# Designing a minibinder for methylated-DNA--[protein]-cysteine S-methyltransferase

Target, from Pseudomonadota: MDQIVVKTPIGKIAVDYQDDFVMEVRQVADQVRALSKKDPFAVEIQKQLTAYFSGDLEEFNLPFLFKQGTDYQLRVWDQIRKISFGSTKTYGEIAKKIKSGPRAVGNACRRNQLLLLVPCHRVVSVAGLGGFMGDDTGKLVQRKQWLLDHEQVVDS

Starting binder: MSKNGKNYLRVYYPEGVDPREFVENLVKVAKKEGYDPEFILEAVEKMDSDDKEELLKILKELLSQ

All structures and outcomes here are model predictions, untested by experiment.

## E to S at position 15, N to R at position 25

Problem: Are these mutations predicted to disrupt association with the target?

Solution: Yes, association is disrupted, and the starting design remains the incumbent. Binder loop residue S15 keeps its backbone hydrogen bond to target N61 and adds another. In the binder's first helix, R25 forms a salt bridge with target D20 but leaves D19 and F21, which may cost more than it gains.

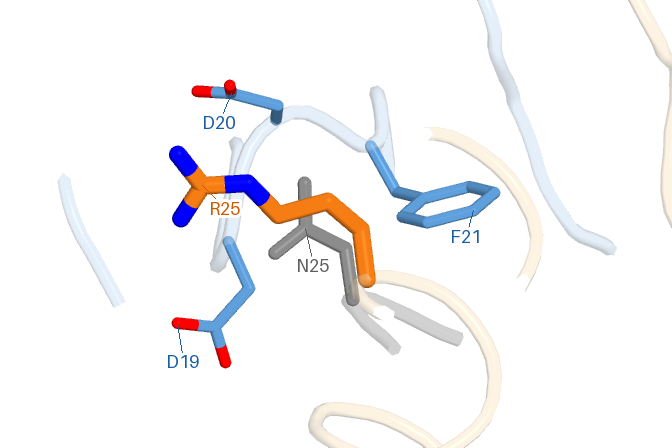
N to R at position 25 near target D19, D20 and F21, with the old side chain gray, the new orange and the target blue. These views use one predicted model apiece and draw its polar contacts as dashes; the text counts only contacts that most of the models share.

## L to F at position 9, D to Y at position 48

Problem: Is predicted binding impaired by these loop mutations?

Solution: Yes, impaired. Binder L9 rests against target L65, whereas F9 only grazes F66 and K67, suggesting the ring fits poorly. Position 48 merely brushes target K82 either way.

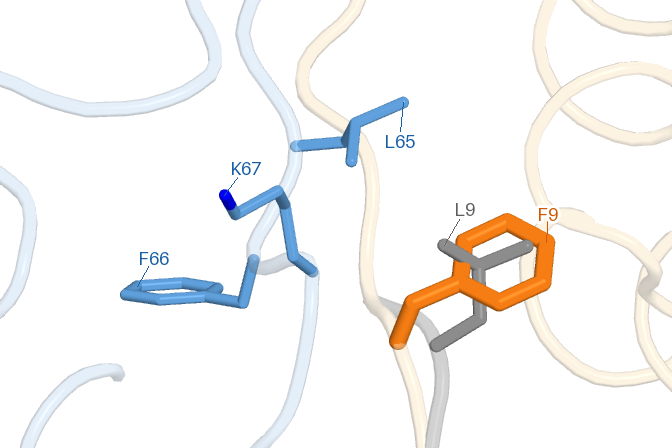
L to F at position 9 near target L65, F66 and K67.

## Y to N at position 12, E to K at position 15

Problem: Are these loop mutations likely to harm binding?

Solution: No, likely beneficial; this variant becomes the incumbent. Binder N12 gives up tyrosine's contact with target R81 but keeps the backbone pairing with F64, and its small amide reaches the backbone of L62, a plausible gain. Binder K15 preserves the backbone bond to target N61.

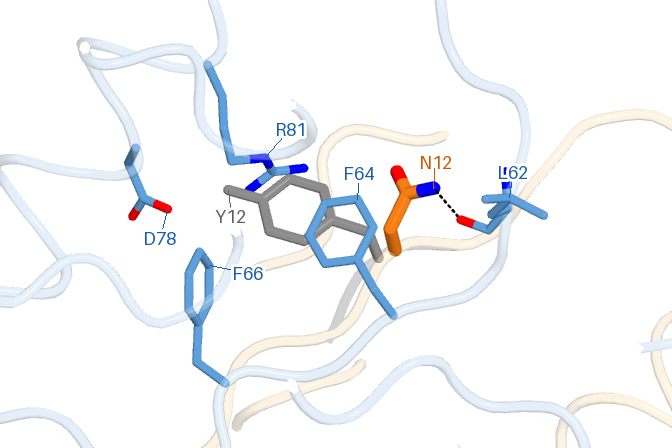
Y to N at position 12 near target L62, F64 and R81.

## Y to F at position 8, K to D at position 32

Problem: Do these mutations weaken the modelled interaction?

Solution: Yes, they weaken it. Binder loop residue F8 keeps target L74 but loses D71 and the backbone bond to G69. In the first helix, D32 replaces a salt bridge to target D19 with a like charge, probably unfavorable even though binder K28 takes over the pairing.

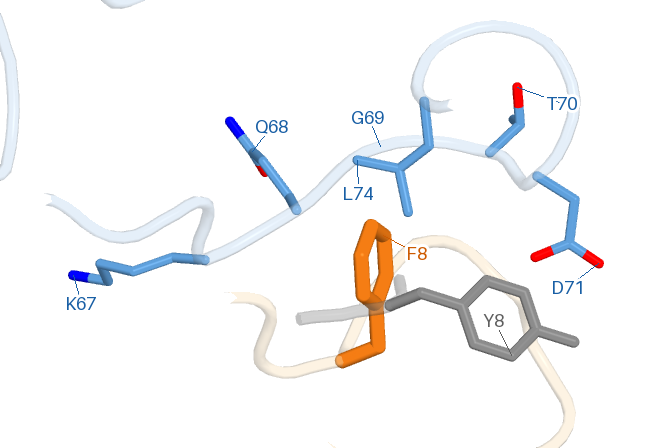
Y to F at position 8 near target G69, D71 and L74.

## N to L at position 7, L to I at position 26

Problem: Does this variant retain less predicted affinity than the incumbent?

Solution: Yes, far less. Binder loop residue L7 still meets target Q68, and helix residue I26 still meets F21, so their own contacts explain little. Nearby helix contacts with target Q18, D19 and P63 are lost, perhaps because branched isoleucine shifts the helix.

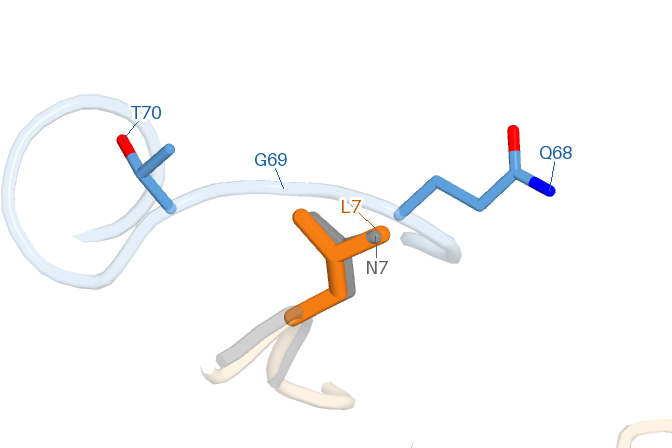
N to L at position 7 near target Q68, G69 and T70.

## F to W at position 22, K to R at position 28

Problem: Are these first-helix mutations expected to disrupt association?

Solution: No, association is promoted, making this the incumbent. Binder W22 stays against target F21, though without P63 here, and R28 stays against D19. Binder N12 gains a bond to target F64's backbone, and V29 reaches D19. The larger ring may seat the helix better, but neither mutation is tested alone.

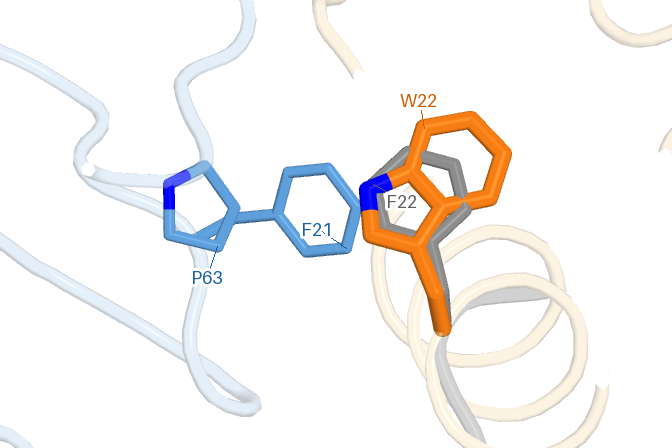
F to W at position 22 near target F21 and P63.

## K to I at position 6, N to Q at position 25

Problem: Is computed binding impaired by these mutations?

Solution: Yes, severely. Binder loop residue I6 loses lysine's faint contact with target G69 and T70. Helix residue Q25 keeps target F21 but trades D19 for a hydrogen bond to D20. As with arginine, extra length may be unsuitable here.

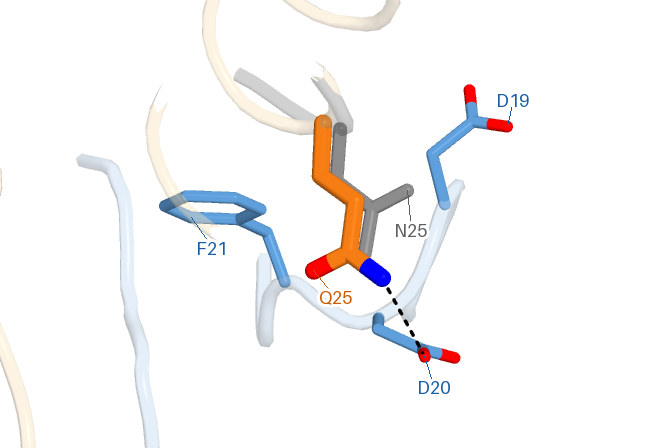
N to Q at position 25 near target D19, D20 and F21.

## N to Q at position 7, P to R at position 14

Problem: Are these loop mutations likely to be harmful to binding?

Solution: Yes, likely very harmful. Binder position 7 stays peripheral. Binder R14 gains a salt bridge with target E44 and a bond to N61's backbone, but leaves L62, while K15 loses its bond to N61. Proline's rigidity may be what positions this loop.

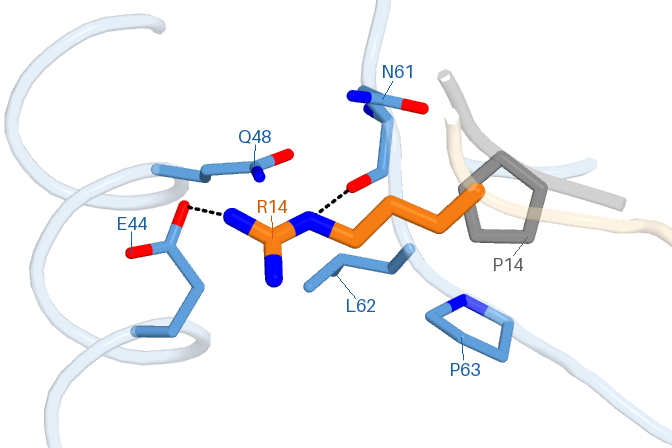
P to R at position 14 near target E44, N61, L62 and P63.

## P to N at position 14, K to L at position 15, E to P at position 33

Problem: Do these mutations weaken the predicted interaction?

Solution: Yes, greatly. In the binder loop, N14 keeps target N61 but loses L62 and P63, and L15 disengages. Binder P33 loses target M23 and K67; lacking a backbone NH, proline may also distort the first helix.

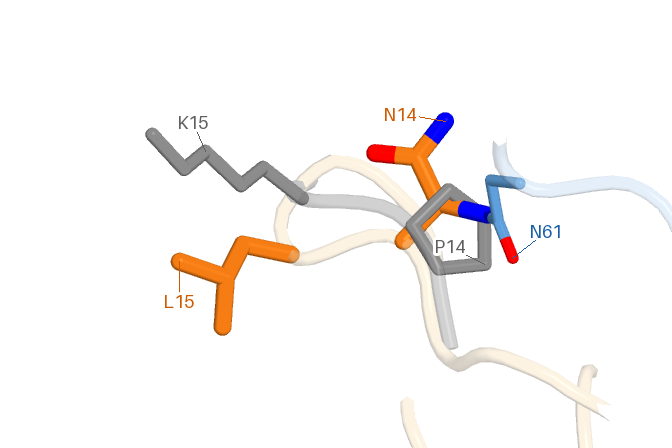
P to N at position 14 and K to L at position 15 near target N61, with the old binder laid onto the new pose.

## L to I at position 9, W to V at position 22

Problem: Does this variant hold less computed affinity than the incumbent?

Solution: Yes, much less. Binder loop residue I9 still touches target L65, but helix residue V22 scarcely reaches F21. Losing the broad aromatic surface is the likelier cause.

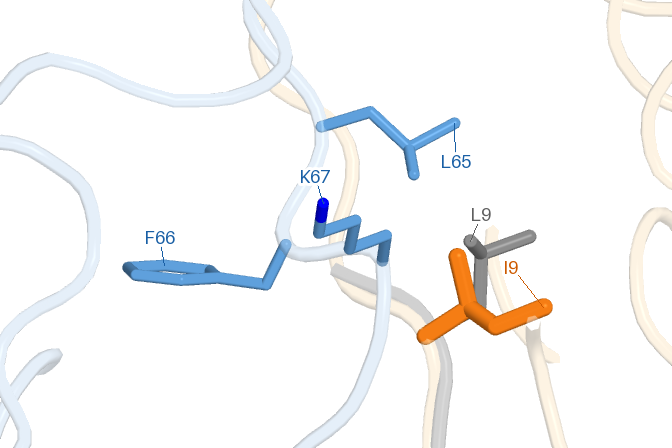
L to I at position 9 near target L65, F66 and K67.

## P to M at position 14, K to E at position 15, N to Y at position 25

Problem: Are these loop and helix mutations predicted to disrupt association?

Solution: Yes, drastically. No reliable binding arrangement emerges, so new contacts cannot be read. Previously, binder P14 and K15 held the target around N61, and N25 lay against D19 and F21.

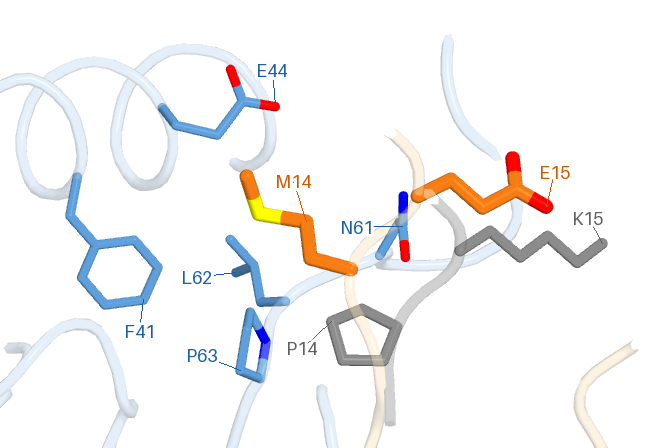
P to M at position 14 and K to E at position 15 near target N61, L62 and P63.

## R to H at position 28, E to G at position 33

Problem: Is modelled binding impaired by these first-helix mutations?

Solution: Yes, heavily. Binder H28 keeps target D19 and hydrogen-bonds to it, but K32 loses its salt bridge there. Binder G33 has no side chain to reach target M23 or K67, and its flexibility may loosen the helix.

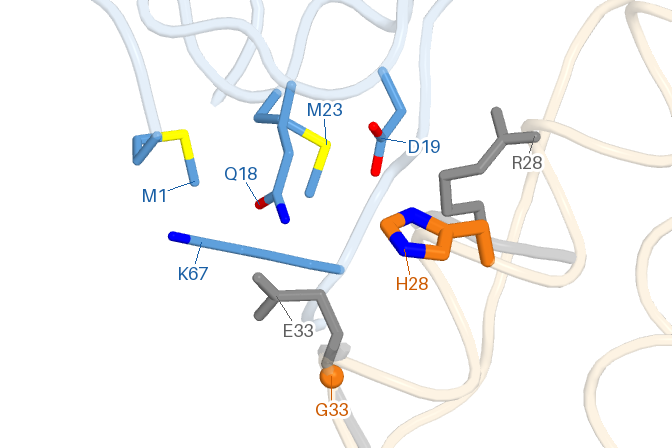
E to G at position 33 and R to H at position 28 near target D19, M23 and K67.

## Y to L at position 8, R to E at position 10

Problem: Are these loop mutations likely to hurt binding?

Solution: Yes, likely harmful. Binder L8 trades the backbone bond to target G69 for contact with L74. Binder E10 keeps target F66 and L74 and pairs with R81, but sits beside acidic D78, arginine's former salt-bridge partner. Repulsion is a plausible cost.

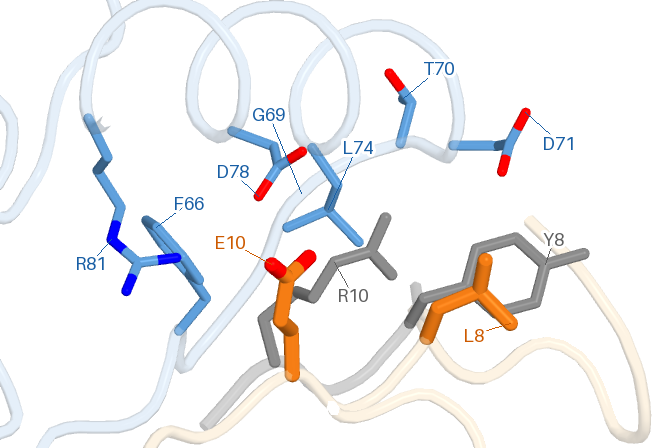
R to E at position 10 and Y to L at position 8 near target L74, D78 and R81.

## N to S at position 7, Y to H at position 8

Problem: Do these loop mutations weaken the computed interaction?

Solution: No, it is essentially unaffected, and the incumbent stays. Binder S7 loses only fleeting contacts. Binder H8 touches target D71 and L74 without the G69 backbone bond, and E33 loses its salt bridge to K67, suggesting both links are dispensable.

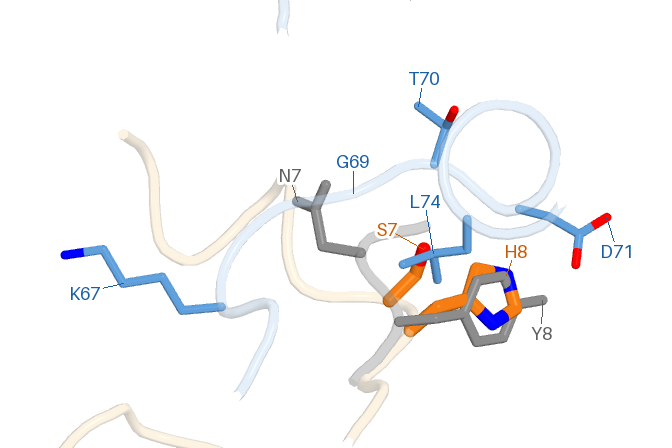
Y to H at position 8 and N to S at position 7 near target G69, D71 and L74.

## Y to I at position 8, E to R at position 21, M to L at position 47

Problem: Does this variant retain less predicted affinity than the incumbent?

Solution: No, it holds more and takes over. Binder loop residue I8 drops the bond to target G69, keeps D71 and adds hydrophobic contact with L74. Helix residue R21 makes no lasting contact but removes a like charge near target D20. Loop position 47 stays off the interface. Either packing or reduced repulsion could help.

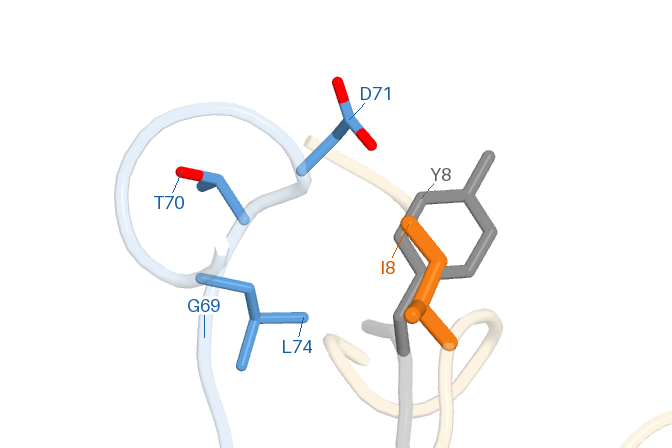
Y to I at position 8 near target G69, D71 and L74.

## I to Y at position 8, N to Y at position 12, E to Q at position 33

Problem: Are these mutations expected to disrupt association?

Solution: Yes, strongly. In the binder loop, Y8 regains the bond to target G69 but loses L74. Binder Y12 keeps its backbone pairing with target F64 but lacks asparagine's extra bonds to the L62 and F64 backbones, a probable cost. Helix residue Q33 keeps target M23 and bonds to Q18.

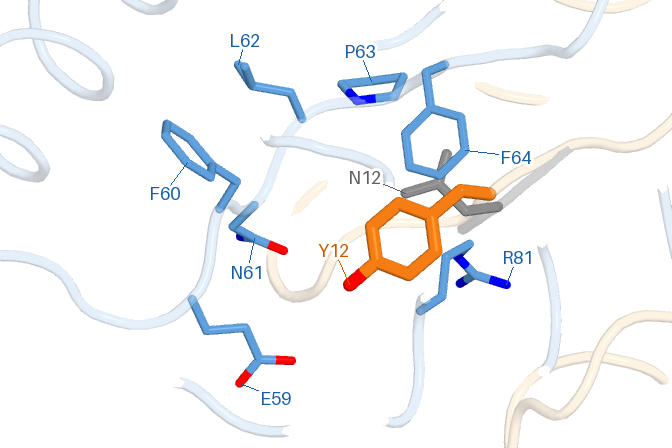
N to Y at position 12 near target L62, P63 and F64.

## N to D at position 25, L to M at position 26, R to Q at position 28

Problem: Is predicted binding impaired by these first-helix mutations?

Solution: Yes, impaired. Binder D25 and M26 both keep target F21, but D25 leaves D19 and brings negative charge near D20. Binder Q28 swaps a salt bridge with target D19 for a hydrogen bond. Both shifts in charge probably suit this acidic loop poorly.

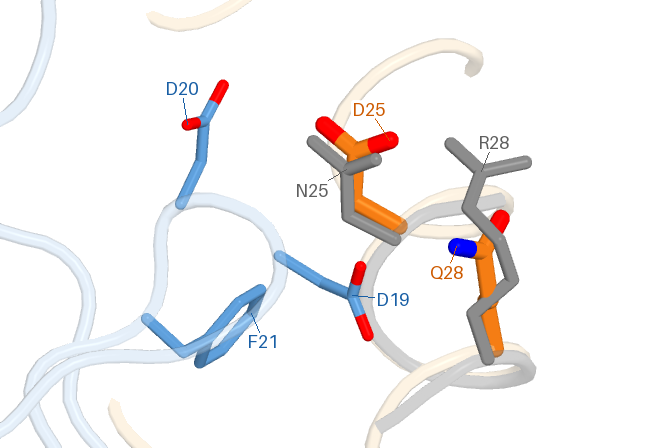
N to D at position 25 and R to Q at position 28 near target D19, D20 and F21.

## The resulting design and what the target wants

The best design is the variant that introduces I8, R21 and L47, carrying forward N12, K15, W22 and R28: MSKNGKNILRVNYPKGVDPRRWVENLVRVAKKEGYDPEFILEAVEKLDSDDKEELLKILKELLSQ

It is predicted to bind far better than the start, with a confidently modelled interface.

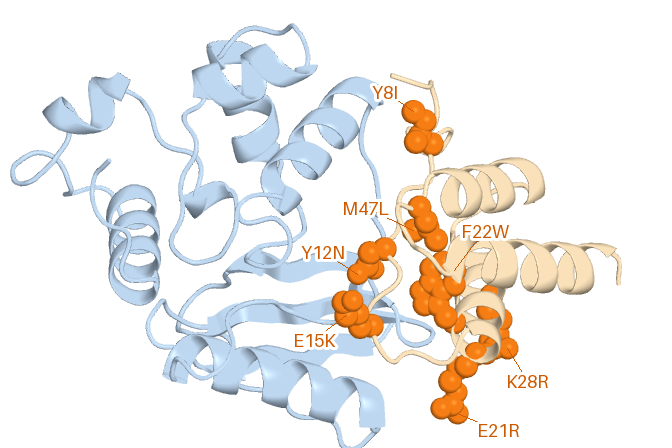
The final complex, with the target pale blue, the binder pale orange and side chains changed from the start as orange spheres.

The predictions favor a binder loop that pairs with the backbone of target F64 and F66. It carries hydrophobic I8 against target L74, positive R10 beside D78, V11 against L65, a small amide at 12 for backbone hydrogen bonds, and rigid P14 against N61 to P63.

In the binder's first helix, they favor aromatic W22 and nonpolar L26 and V29 around target F21, compact neutral N25, positive R28 and K32 beside D19, and a helix-compatible side chain at 33 that reaches M23.

They disfavor acids near target D19, D20 or D78, replacing binder P14 or N25, a small residue at 22, and proline or glycine at 33. Because mutations always arrive together, each preference is an inference.